The target is glutaredoxin from Pasteurellaceae, with this sequence: MLVEIYGCLSCLYCVRAKQLAEKMAIELADFEFKFIDMIAEGISKQDLAVRVGKAVDTVPQIFLDDQAVGGCTEFQQLVKQKFDIEL

The starting binder is an antibody Fv: VH: QVQLVQSGAEVKKPGASVKVSCKASGYTFTDHAIHWVRQAPGQGLEWMGYIDPFTSTTKYNEKFKGKATMTSDTSASTAYMELSSLRSDDTAVYYCARLVTPFNDDDEYWGQGTTVTVSS VL: DIVMTQSPSTLSASVGDRVTITCKASQSIRKALAWYQQKPGKAPKLLISDADTLESGVPSRFSGSGSGTEFTLTISSLQPDDFATYFCQQDLYLPFTFGQGTKLEIK

Predicted complex (target, then binder):
């Protein structure tokens, strides 16, 4: 299972999403995540909108096994629901 | 209306500690980081770090690790910054703030500042 | 840490003048630059975010430009209320860093 988090480290919700993924990596077997620094990689919100299939207004944007999850709030809800893991 | 209201001025001797408070109102306290910024007399601004009130995690500027300790009390919607082992060069105005970051369209708010004076 | 260098340190000008303050970053910060105004005894006030986005309630005589490593703040016609100290700040990388400031004084 792979989680990809697109954002920047100066954004609070991006940091929260990364923290949740780090906790998942401790508690789950066969789990990996990547944090993609949009600034370092030159990725815009428009580039993400192509992958998401709709306009992207905020960061982070999170994918679970290539499926768009949404932002930090949606990611927290999904992880709590499926794995009973929370910040 | 969003407000950040800080505790009053402090005068301390070298070696003492001080705890500055920052009470937030007008928004959900756990939705935003509280940043701390200092300004020494006649000098520029220095970012000290932030606390995430939701997780209680902190990010410090390396310059202030071991000097500053940031905490929060969500039941009081209040952030705190404690400065330890005070020296005369810790004399400054200390601000709390909700700062703007890239990609997100938030408003920015500052506390009124707390003057800390460290004198022999 | 990203070093932010402002120039000039002090600028003397008269009401009605056009002034320009510059800010240079030690590495590219794209457009992640803010401009602040600060008056004595007051907290900084955000004027411009994202290099060129004017904040709500800020007079249109203020403008910003630049990207990458070089940025400018321009005041097209100085008013009495504009005499203050101005700071640039990058908000792309932690730690956030500020320029040393530019004091804008009455000539």
């Amino acid at each position: 299972m792979l989680v990809e988090i697109y954002g920047c480290l100066s954004c609070l919700y991006c940091v929260r999403a990364k923290q949740l993924a780090e906790k998942m990596a401790i508690e789950l077997a066969d789990f990996e995540f990547k944090f993609i620094d949009m600034i370092a990689e030159g990725i815009s919100k428009q580039d993400l909108a192509v992958r998401v299939g709709k306009a992207v207004d905020t960061v982070p944007q999170i994918f679970l096994d290539d499926q768009a999850v949404g932002g930090c709030t949606e990611f927290q809800q999904l992880v709590k629901q499926k794995f009973d893991i929370e910040l | 209306q969003v407000q950040l209201v800080q505790s009053g001025a402090e005068v301390k001797k070298p070696g003492a500690s001080v705890k500055v408070s920052c009470k937030a109102s007008g928004y959900t306290f756990t939705d935003h980081a509280i940043h701390w910024v200092r300004q020494a007399p006649g000098q520029g601004l220095e970012w000290m770090g932030y606390i995430d009130p939701f997780t209680s995690t902190t990010k410090y500027n390396e310059k202030f690790k071991g000097k500053a300790t940031m905490t929060s009390d969500t039941s009081a919607s209040t952030a705190y910054m404690e400065l330890s082992s005070l020296r005369s060069d810790d004399t400054a105005v200390y601000y709390c703030a909700r700062l703007v970051t890239p990609f997100n369209d938030d408003d920015e708010y500052w506390g009124q500042g707390t003057t800390v004076t460290v004198s022999s | 840490d990203i070093v932010m260098t402002q120039s000039p340190s002090t600028l003397s000008a008269s009401v009605g003048d056009r002034v320009t303050i510059t800010c240079k970053a030690s590495q590219s910060i794209r457009k992640a630059l803010a401009w602040y105004q600060q008056k004595p005894g007051k907290a900084p006030k955000l004027l411009i975010s994202d290099a060129d986005t004017l904040e709500s309630g800020v007079p249109s005589r203020f403008s910003g430009s630049g990207s990458g490593t070089e940025f400018t703040l321009t005041i097209s016609s100085l008013q009495p209320d504009d005499f203050a100290t101005y700071f640039c700040q990058q908000d792309l990388y932690l730690p956030f860093t500020f320029g040393q400031g530019t004091k804008l004084e009455i000539k």

Binder residues carry the prefix VH or VL, target residues carry none, and numbering runs sequentially along each chain. All structures and binding effects here are model predictions, and experiments might show otherwise.

The site includes a loop from Cys8 to Cys11, a helix bearing Leu12, Tyr13, Arg16 and Gln19, and the stretch from Met38 to Lys45, along with Val59 and Leu87. CDR-H1 and CDR-H2 face the helix, while CDR-H3 and CDR-L3 lie over Ser10 and Ile39.

## Step 1: VH Phe103

Isoleucine goes in place of VH Phe103, a CDR-H3 residue that lies against Cys8, Met38, Ile39, Lys45 and Val59 and hydrogen-bonds to Lys45 through its backbone. With this replacement, the predicted association deteriorates sharply. The variant has no reliable pose, but a compact, branched side chain may cover this patch less well than a ring.

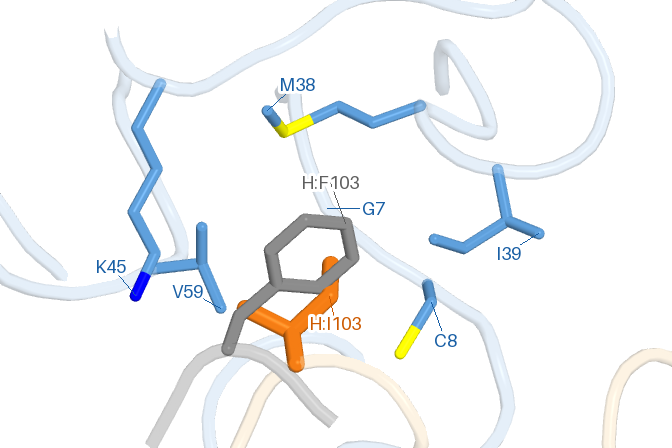
Isoleucine (orange, new) in place of VH Phe103 (gray, old), with target residues in blue, including Cys8, Ile39 and Lys45. Each close-up shows one of several predicted models, with close polar atoms joined by dashes; the description keeps to bonds found in a majority of the models.

## Step 2: VH Phe54

Glutamate goes in place of VH Phe54, which rests on Arg16 and Leu87 from CDR-H2. My guess from the modelling is that this weakens binding. The new geometry is uncertain. An acid could in principle pair with Arg16, but that apparently does not make up for the lost aromatic surface.

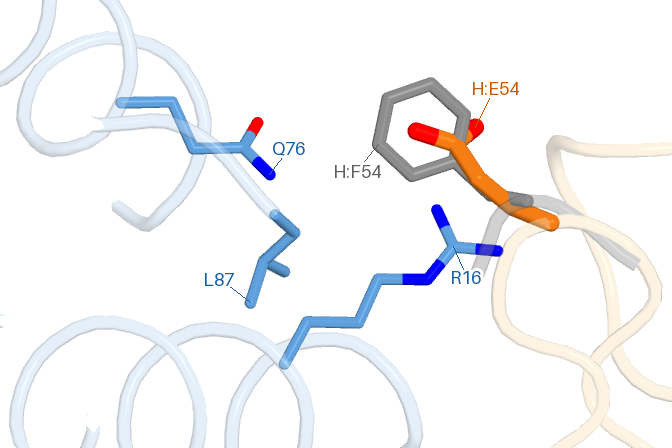
Glutamate in place of VH Phe54, with Arg16, Gln76 and Leu87.

## Step 3: VL Leu92

This step puts tyrosine in place of VL Leu92, a CDR-L3 contact with Ile39. The computed interaction benefits, and the variant becomes the running best. Tyrosine reaches Ala40 as well as Ile39. VH Pro102 also meets Ile39 and VL Arg30 hydrogen-bonds to the Ala40 backbone, though VH Phe54 leaves Leu87. Fuller coverage around Ile39 probably accounts for the gain.

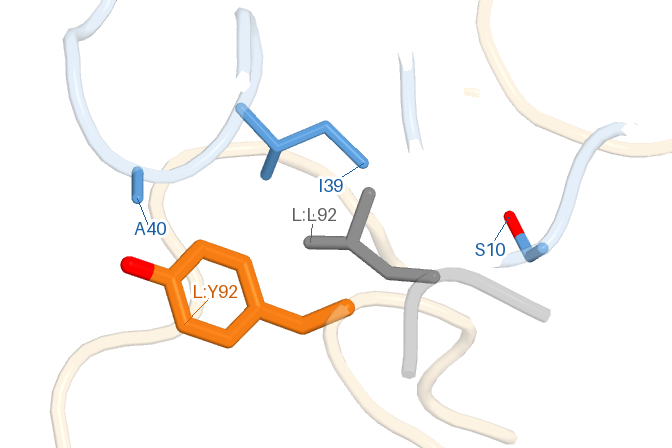
Tyrosine in place of VL Leu92, with Ser10, Ile39 and Ala40.

## Step 4: VL Ala32

In CDR-L1, tyrosine goes in place of VL Ala32, which has no lasting contact with the target. The modelled association improves greatly, and the replacement is carried forward. The new ring reaches Ile39, while VL Leu94 settles against Ser10. Tyrosine likely spans a gap that alanine cannot, burying more of the hydrophobic isoleucine.

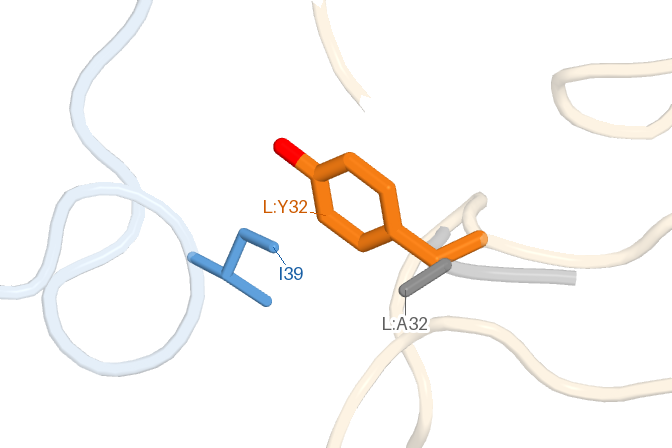
Tyrosine in place of VL Ala32, with Ile39.

## Step 5: VH Thr101

Serine goes in place of VH Thr101, which sits against Ser10 from CDR-H3. I expect weaker binding, and the running best stands. Serine only grazes Ser10 and Cys11, and VL Leu94 loses Ser10, although VH Pro102 gains Cys8. Threonine's methyl group seems to help keep the fit against this loop snug.

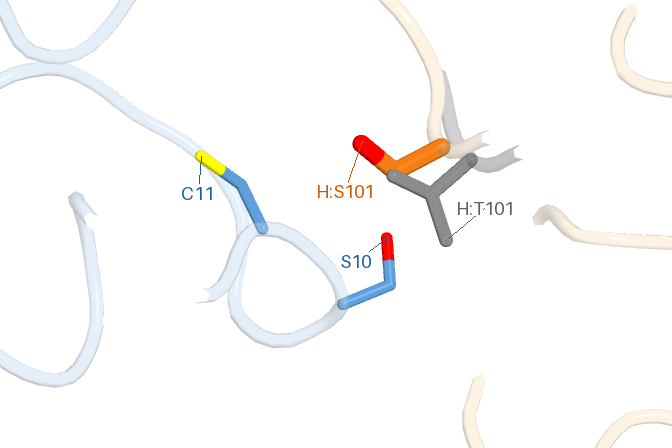
Serine in place of VH Thr101, with Ser10 and Cys11.

## Step 6: VH Thr57, VL Tyr32 and VL Asp91

Three replacements come together: valine in place of VH Thr57, histidine in place of VL Tyr32 and alanine in place of VL Asp91. The CDR-H2 threonine hydrogen-bonds to Gln19, the tyrosine covers Ile39, and the CDR-L3 aspartate just brushes Ile39. The predicted interaction suffers, and none is kept.

Valine, lacking a hydroxyl, only skims Val15 and Gln19, and the other two make no stable contact. VL Arg30 loses its bonds to the Ile39 and Ala40 backbone, while VL Tyr93 gains Ile39. Any of the losses could matter, and no single replacement can be blamed.

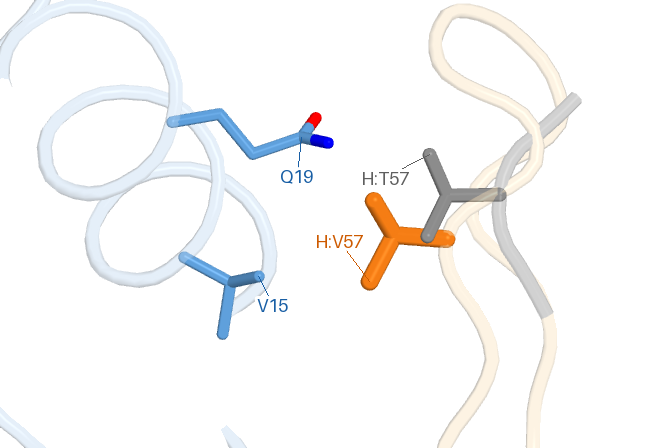
Valine in place of VH Thr57, with Val15 and Gln19.

## Step 7: VH Ala33

Valine goes in place of VH Ala33 in CDR-H1, now only lightly in touch with Leu12. With valine, the computed association deteriorates severely. No dependable pose emerges, so the cause is unclear, though there may be no room for two more methyl groups.

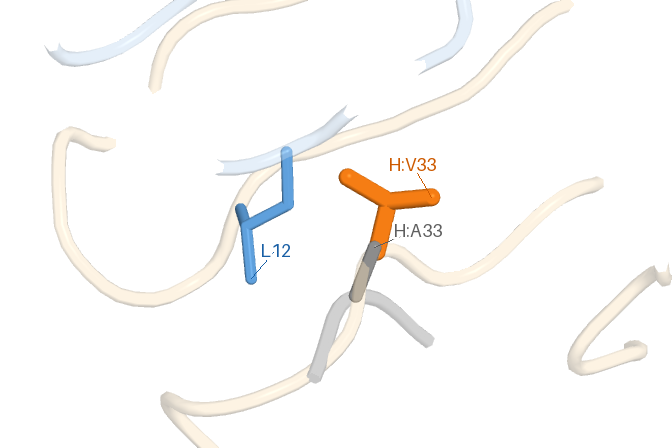
Valine in place of VH Ala33, with Leu12.

## Step 8: VL Arg30

Lysine goes in place of VL Arg30, the CDR-L1 residue that hydrogen-bonds to the backbone of Ile39 and Ala40 and lies on Gly42. My reading of the prediction is that binding weakens. Lysine keeps only a faint contact with Gly42, while VH Thr57 packs against Gln19. Since the charge is unchanged, the likely loss is arginine's guanidinium group, which can donate hydrogen bonds to neighbouring carbonyls at once.

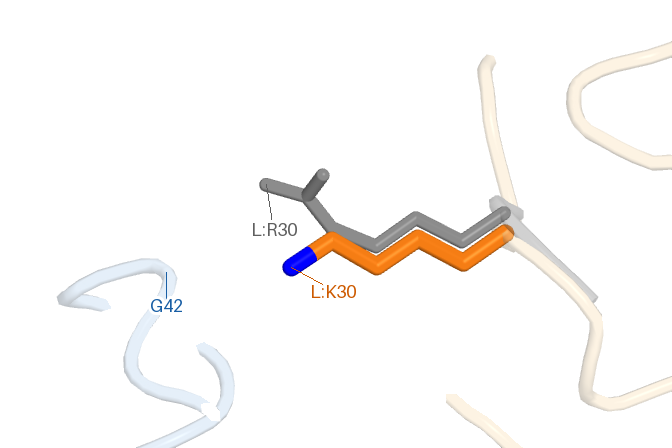
Lysine in place of VL Arg30, with Gly42 and the old binder laid onto the new pose.

## Step 9: VH Pro102

This step puts tryptophan in place of VH Pro102, a CDR-H3 contact with Ile39. The modelled interaction suffers badly. Tryptophan meets Cys8, Ile39 and Lys45, and its backbone bonds to Lys45. VH Tyr50 also gains Leu9 and Ser10, and VL Tyr93 gains Ile39. However, VH Thr101 loses Ser10, and VH Phe103 loses Met38 and Ile39. Giving up proline may reshape the loop, at a cost the added contacts do not repay.

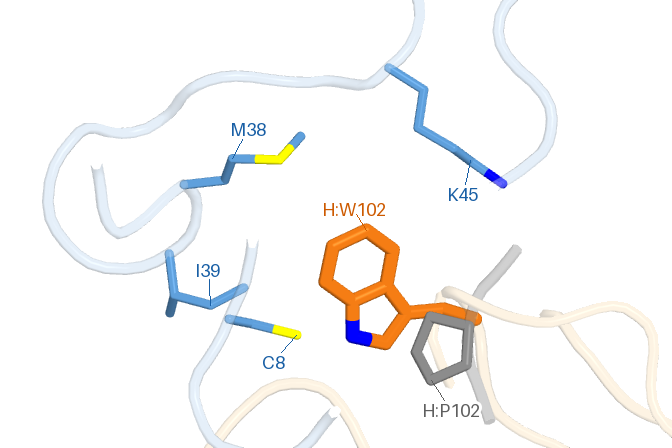
Tryptophan in place of VH Pro102, with Cys8, Met38, Ile39 and Lys45, the old binder laid onto the new pose.

## Step 10: VH Pro102 again

Threonine now goes in place of VH Pro102, beside Ile39. The predicted association deteriorates sharply, and the variant cannot be placed with confidence. That both a small and a large side chain fare poorly suggests that proline's restraint on the backbone matters.

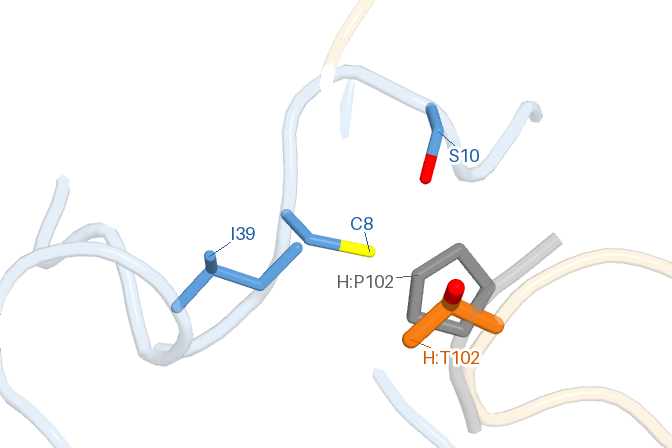
Threonine in place of VH Pro102, with Cys8, Ser10 and Ile39.

## Step 11: VH Thr57, Val100 and Asn104

This step combines serine in place of VH Thr57, arginine in place of VH Val100 and aspartate in place of VH Asn104. The threonine bonds to Gln19, while the two CDR-H3 residues have no persistent target contact in the running best. My guess from the computation is that binding strengthens, and all three are carried forward.

Serine's hydroxyl preserves the Gln19 bond, and neither new charge engages the target steadily. The contacts do not explain the gain, and the credit cannot be divided.

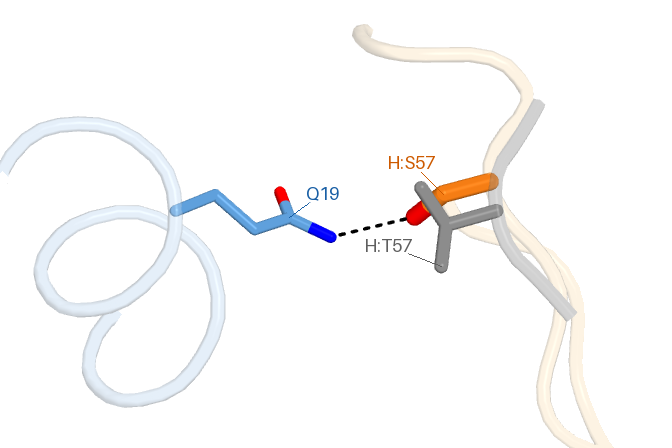
Serine in place of VH Thr57, with Gln19.

## Step 12: VH Asp52

Serine goes in place of VH Asp52 in CDR-H2, which touches Leu12 and forms a salt bridge with Arg16. The computed interaction suffers heavily. There is no trustworthy pose to inspect, but a neutral serine would presumably leave Arg16 without its countercharge.

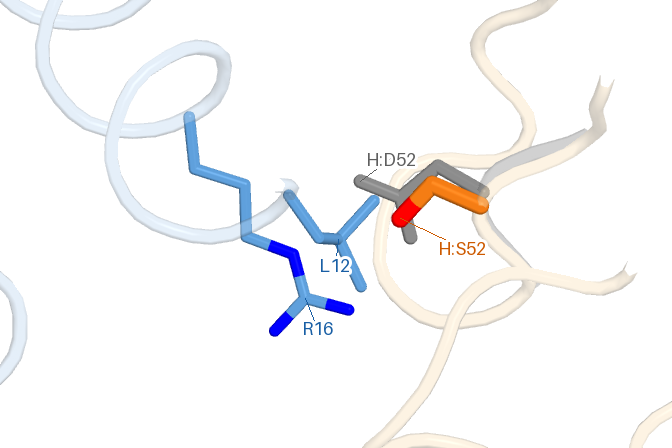
Serine in place of VH Asp52, with Leu12 and Arg16, the variant laid onto the earlier design's pose.

## Step 13: VL Arg30 again

Tyrosine goes in place of VL Arg30, the partner of Gly42 and of the Ile39 and Ala40 backbone. With tyrosine, the modelled association deteriorates greatly. The ring finds no lasting hold on the target. Like lysine, it probably cannot reproduce arginine's reach and arrangement of hydrogen-bond donors.

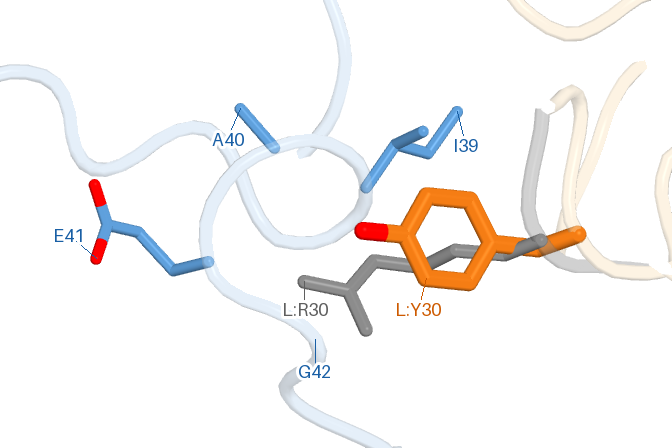
Tyrosine in place of VL Arg30, with Ile39, Ala40, Glu41 and Gly42.

## Step 14: VH Asp31, Thr101 and Phe103

Tryptophan goes in place of VH Asp31, tyrosine in place of VH Thr101 and tryptophan in place of VH Phe103. The CDR-H1 aspartate bonds to Tyr13 through its backbone, the threonine meets Ser10, and the phenylalanine occupies the patch around Met38 and Val59. I expect much weaker binding. No clear pose results. Three enlarged side chains may crowd the interface, but their effects cannot be separated.

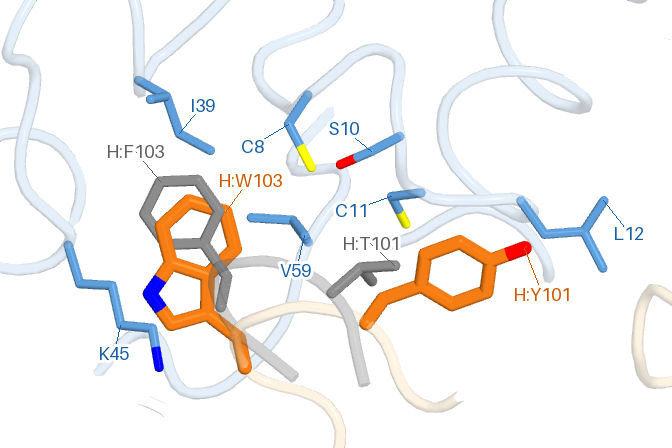
Tryptophan in place of VH Phe103 and tyrosine in place of VH Thr101, with target residues including Cys8, Ser10, Ile39 and Val59.

## Step 15: VH His32

In CDR-H1, tyrosine goes in place of VH His32, which only brushes Leu12. The predicted interaction is essentially unaffected, and the running best keeps histidine. Tyrosine touches Leu12 just as lightly, and VH Phe54 slips from Leu87. The position appears peripheral enough to accept either ring.

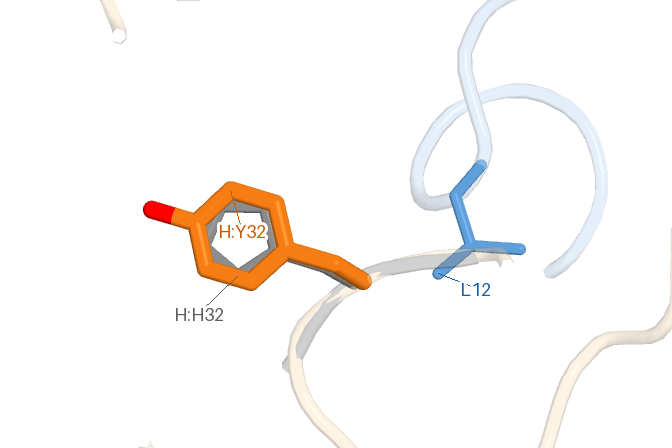
Tyrosine in place of VH His32, with Leu12.

## Step 16: VH Phe103 again

Isoleucine in place of VH Phe103 recurs on the present running best, where the ring still meets Cys8, Met38, Ile39, Lys45 and Val59. The computed association deteriorates, so phenylalanine stays. Isoleucine retains those neighbours and the backbone bond to Lys45, while VH Asp31 gains a bond to Tyr13 and VH Thr101 reaches Cys11. These contacts do not explain the loss. A flat ring may simply fit the same surface more closely.

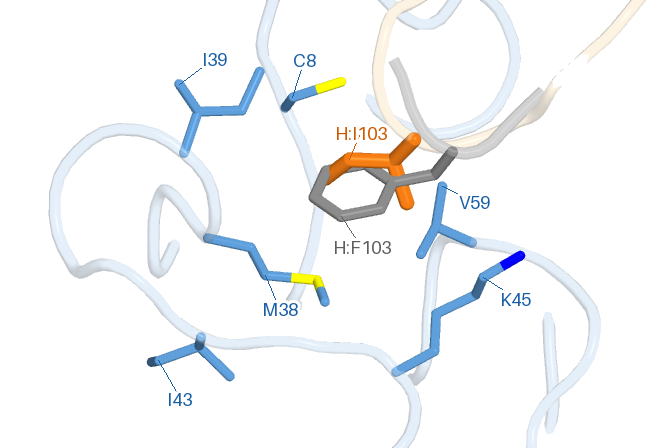
Isoleucine in place of VH Phe103, with Cys8, Met38, Ile39, Ile43, Lys45 and Val59.

## What the site favors

The overall best is the variant from step 11, predicted to bind far better than the start, through a confidently modelled interface. It has tyrosine in place of both VL Ala32 and VL Leu92, serine in place of VH Thr57, arginine in place of VH Val100 and aspartate in place of VH Asn104.

Its sequence is: VH: QVQLVQSGAEVKKPGASVKVSCKASGYTFTDHAIHWVRQAPGQGLEWMGYIDPFTSSTKYNEKFKGKATMTSDTSASTAYMELSSLRSDDTAVYYCARLRTPFDDDDEYWGQGTTVTVSS VL: DIVMTQSPSTLSASVGDRVTITCKASQSIRKYLAWYQQKPGKAPKLLISDADTLESGVPSRFSGSGSGTEFTLTISSLQPDDFATYFCQQDYYLPFTFGQGTKLEIK

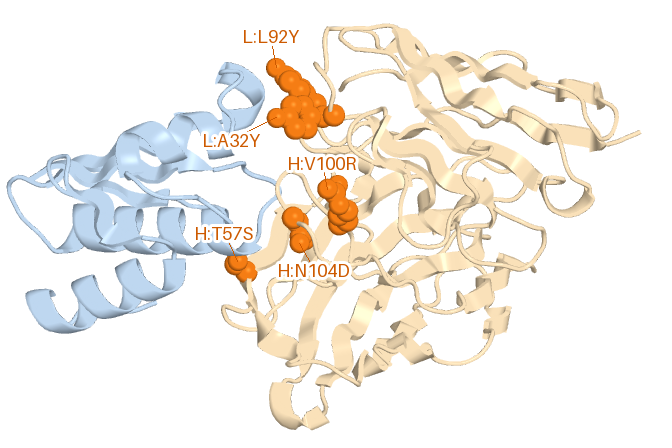
The final complex, with the target pale blue, the binder pale orange and side chains that differ from the start as orange spheres.

The predictions favor a binder that surrounds Ile39, with tyrosines at VL 32 and VL 92, proline at VH 102 and phenylalanine at VH 103, while arginine at VL 30 bonds to the adjoining target backbone. At Arg16 they favor aspartate at VH 52 and an aromatic ring at VH 54. Threonine at VH 101 suits Ser10. A hydroxyl at VH 57 preserves the Gln19 bond, though its separate value is untested, as is that of the charges at VH 100 and VH 104.

The models argue against valine's extra bulk at VH 33, removal of the charge at VH 52, an acid at VH 54 and replacement of the CDR-H3 proline. Even lysine at VL 30, serine at VH 101 and isoleucine at VH 103 are disfavored, which suggests that this site needs side-chain shape matched as well as charge and polarity.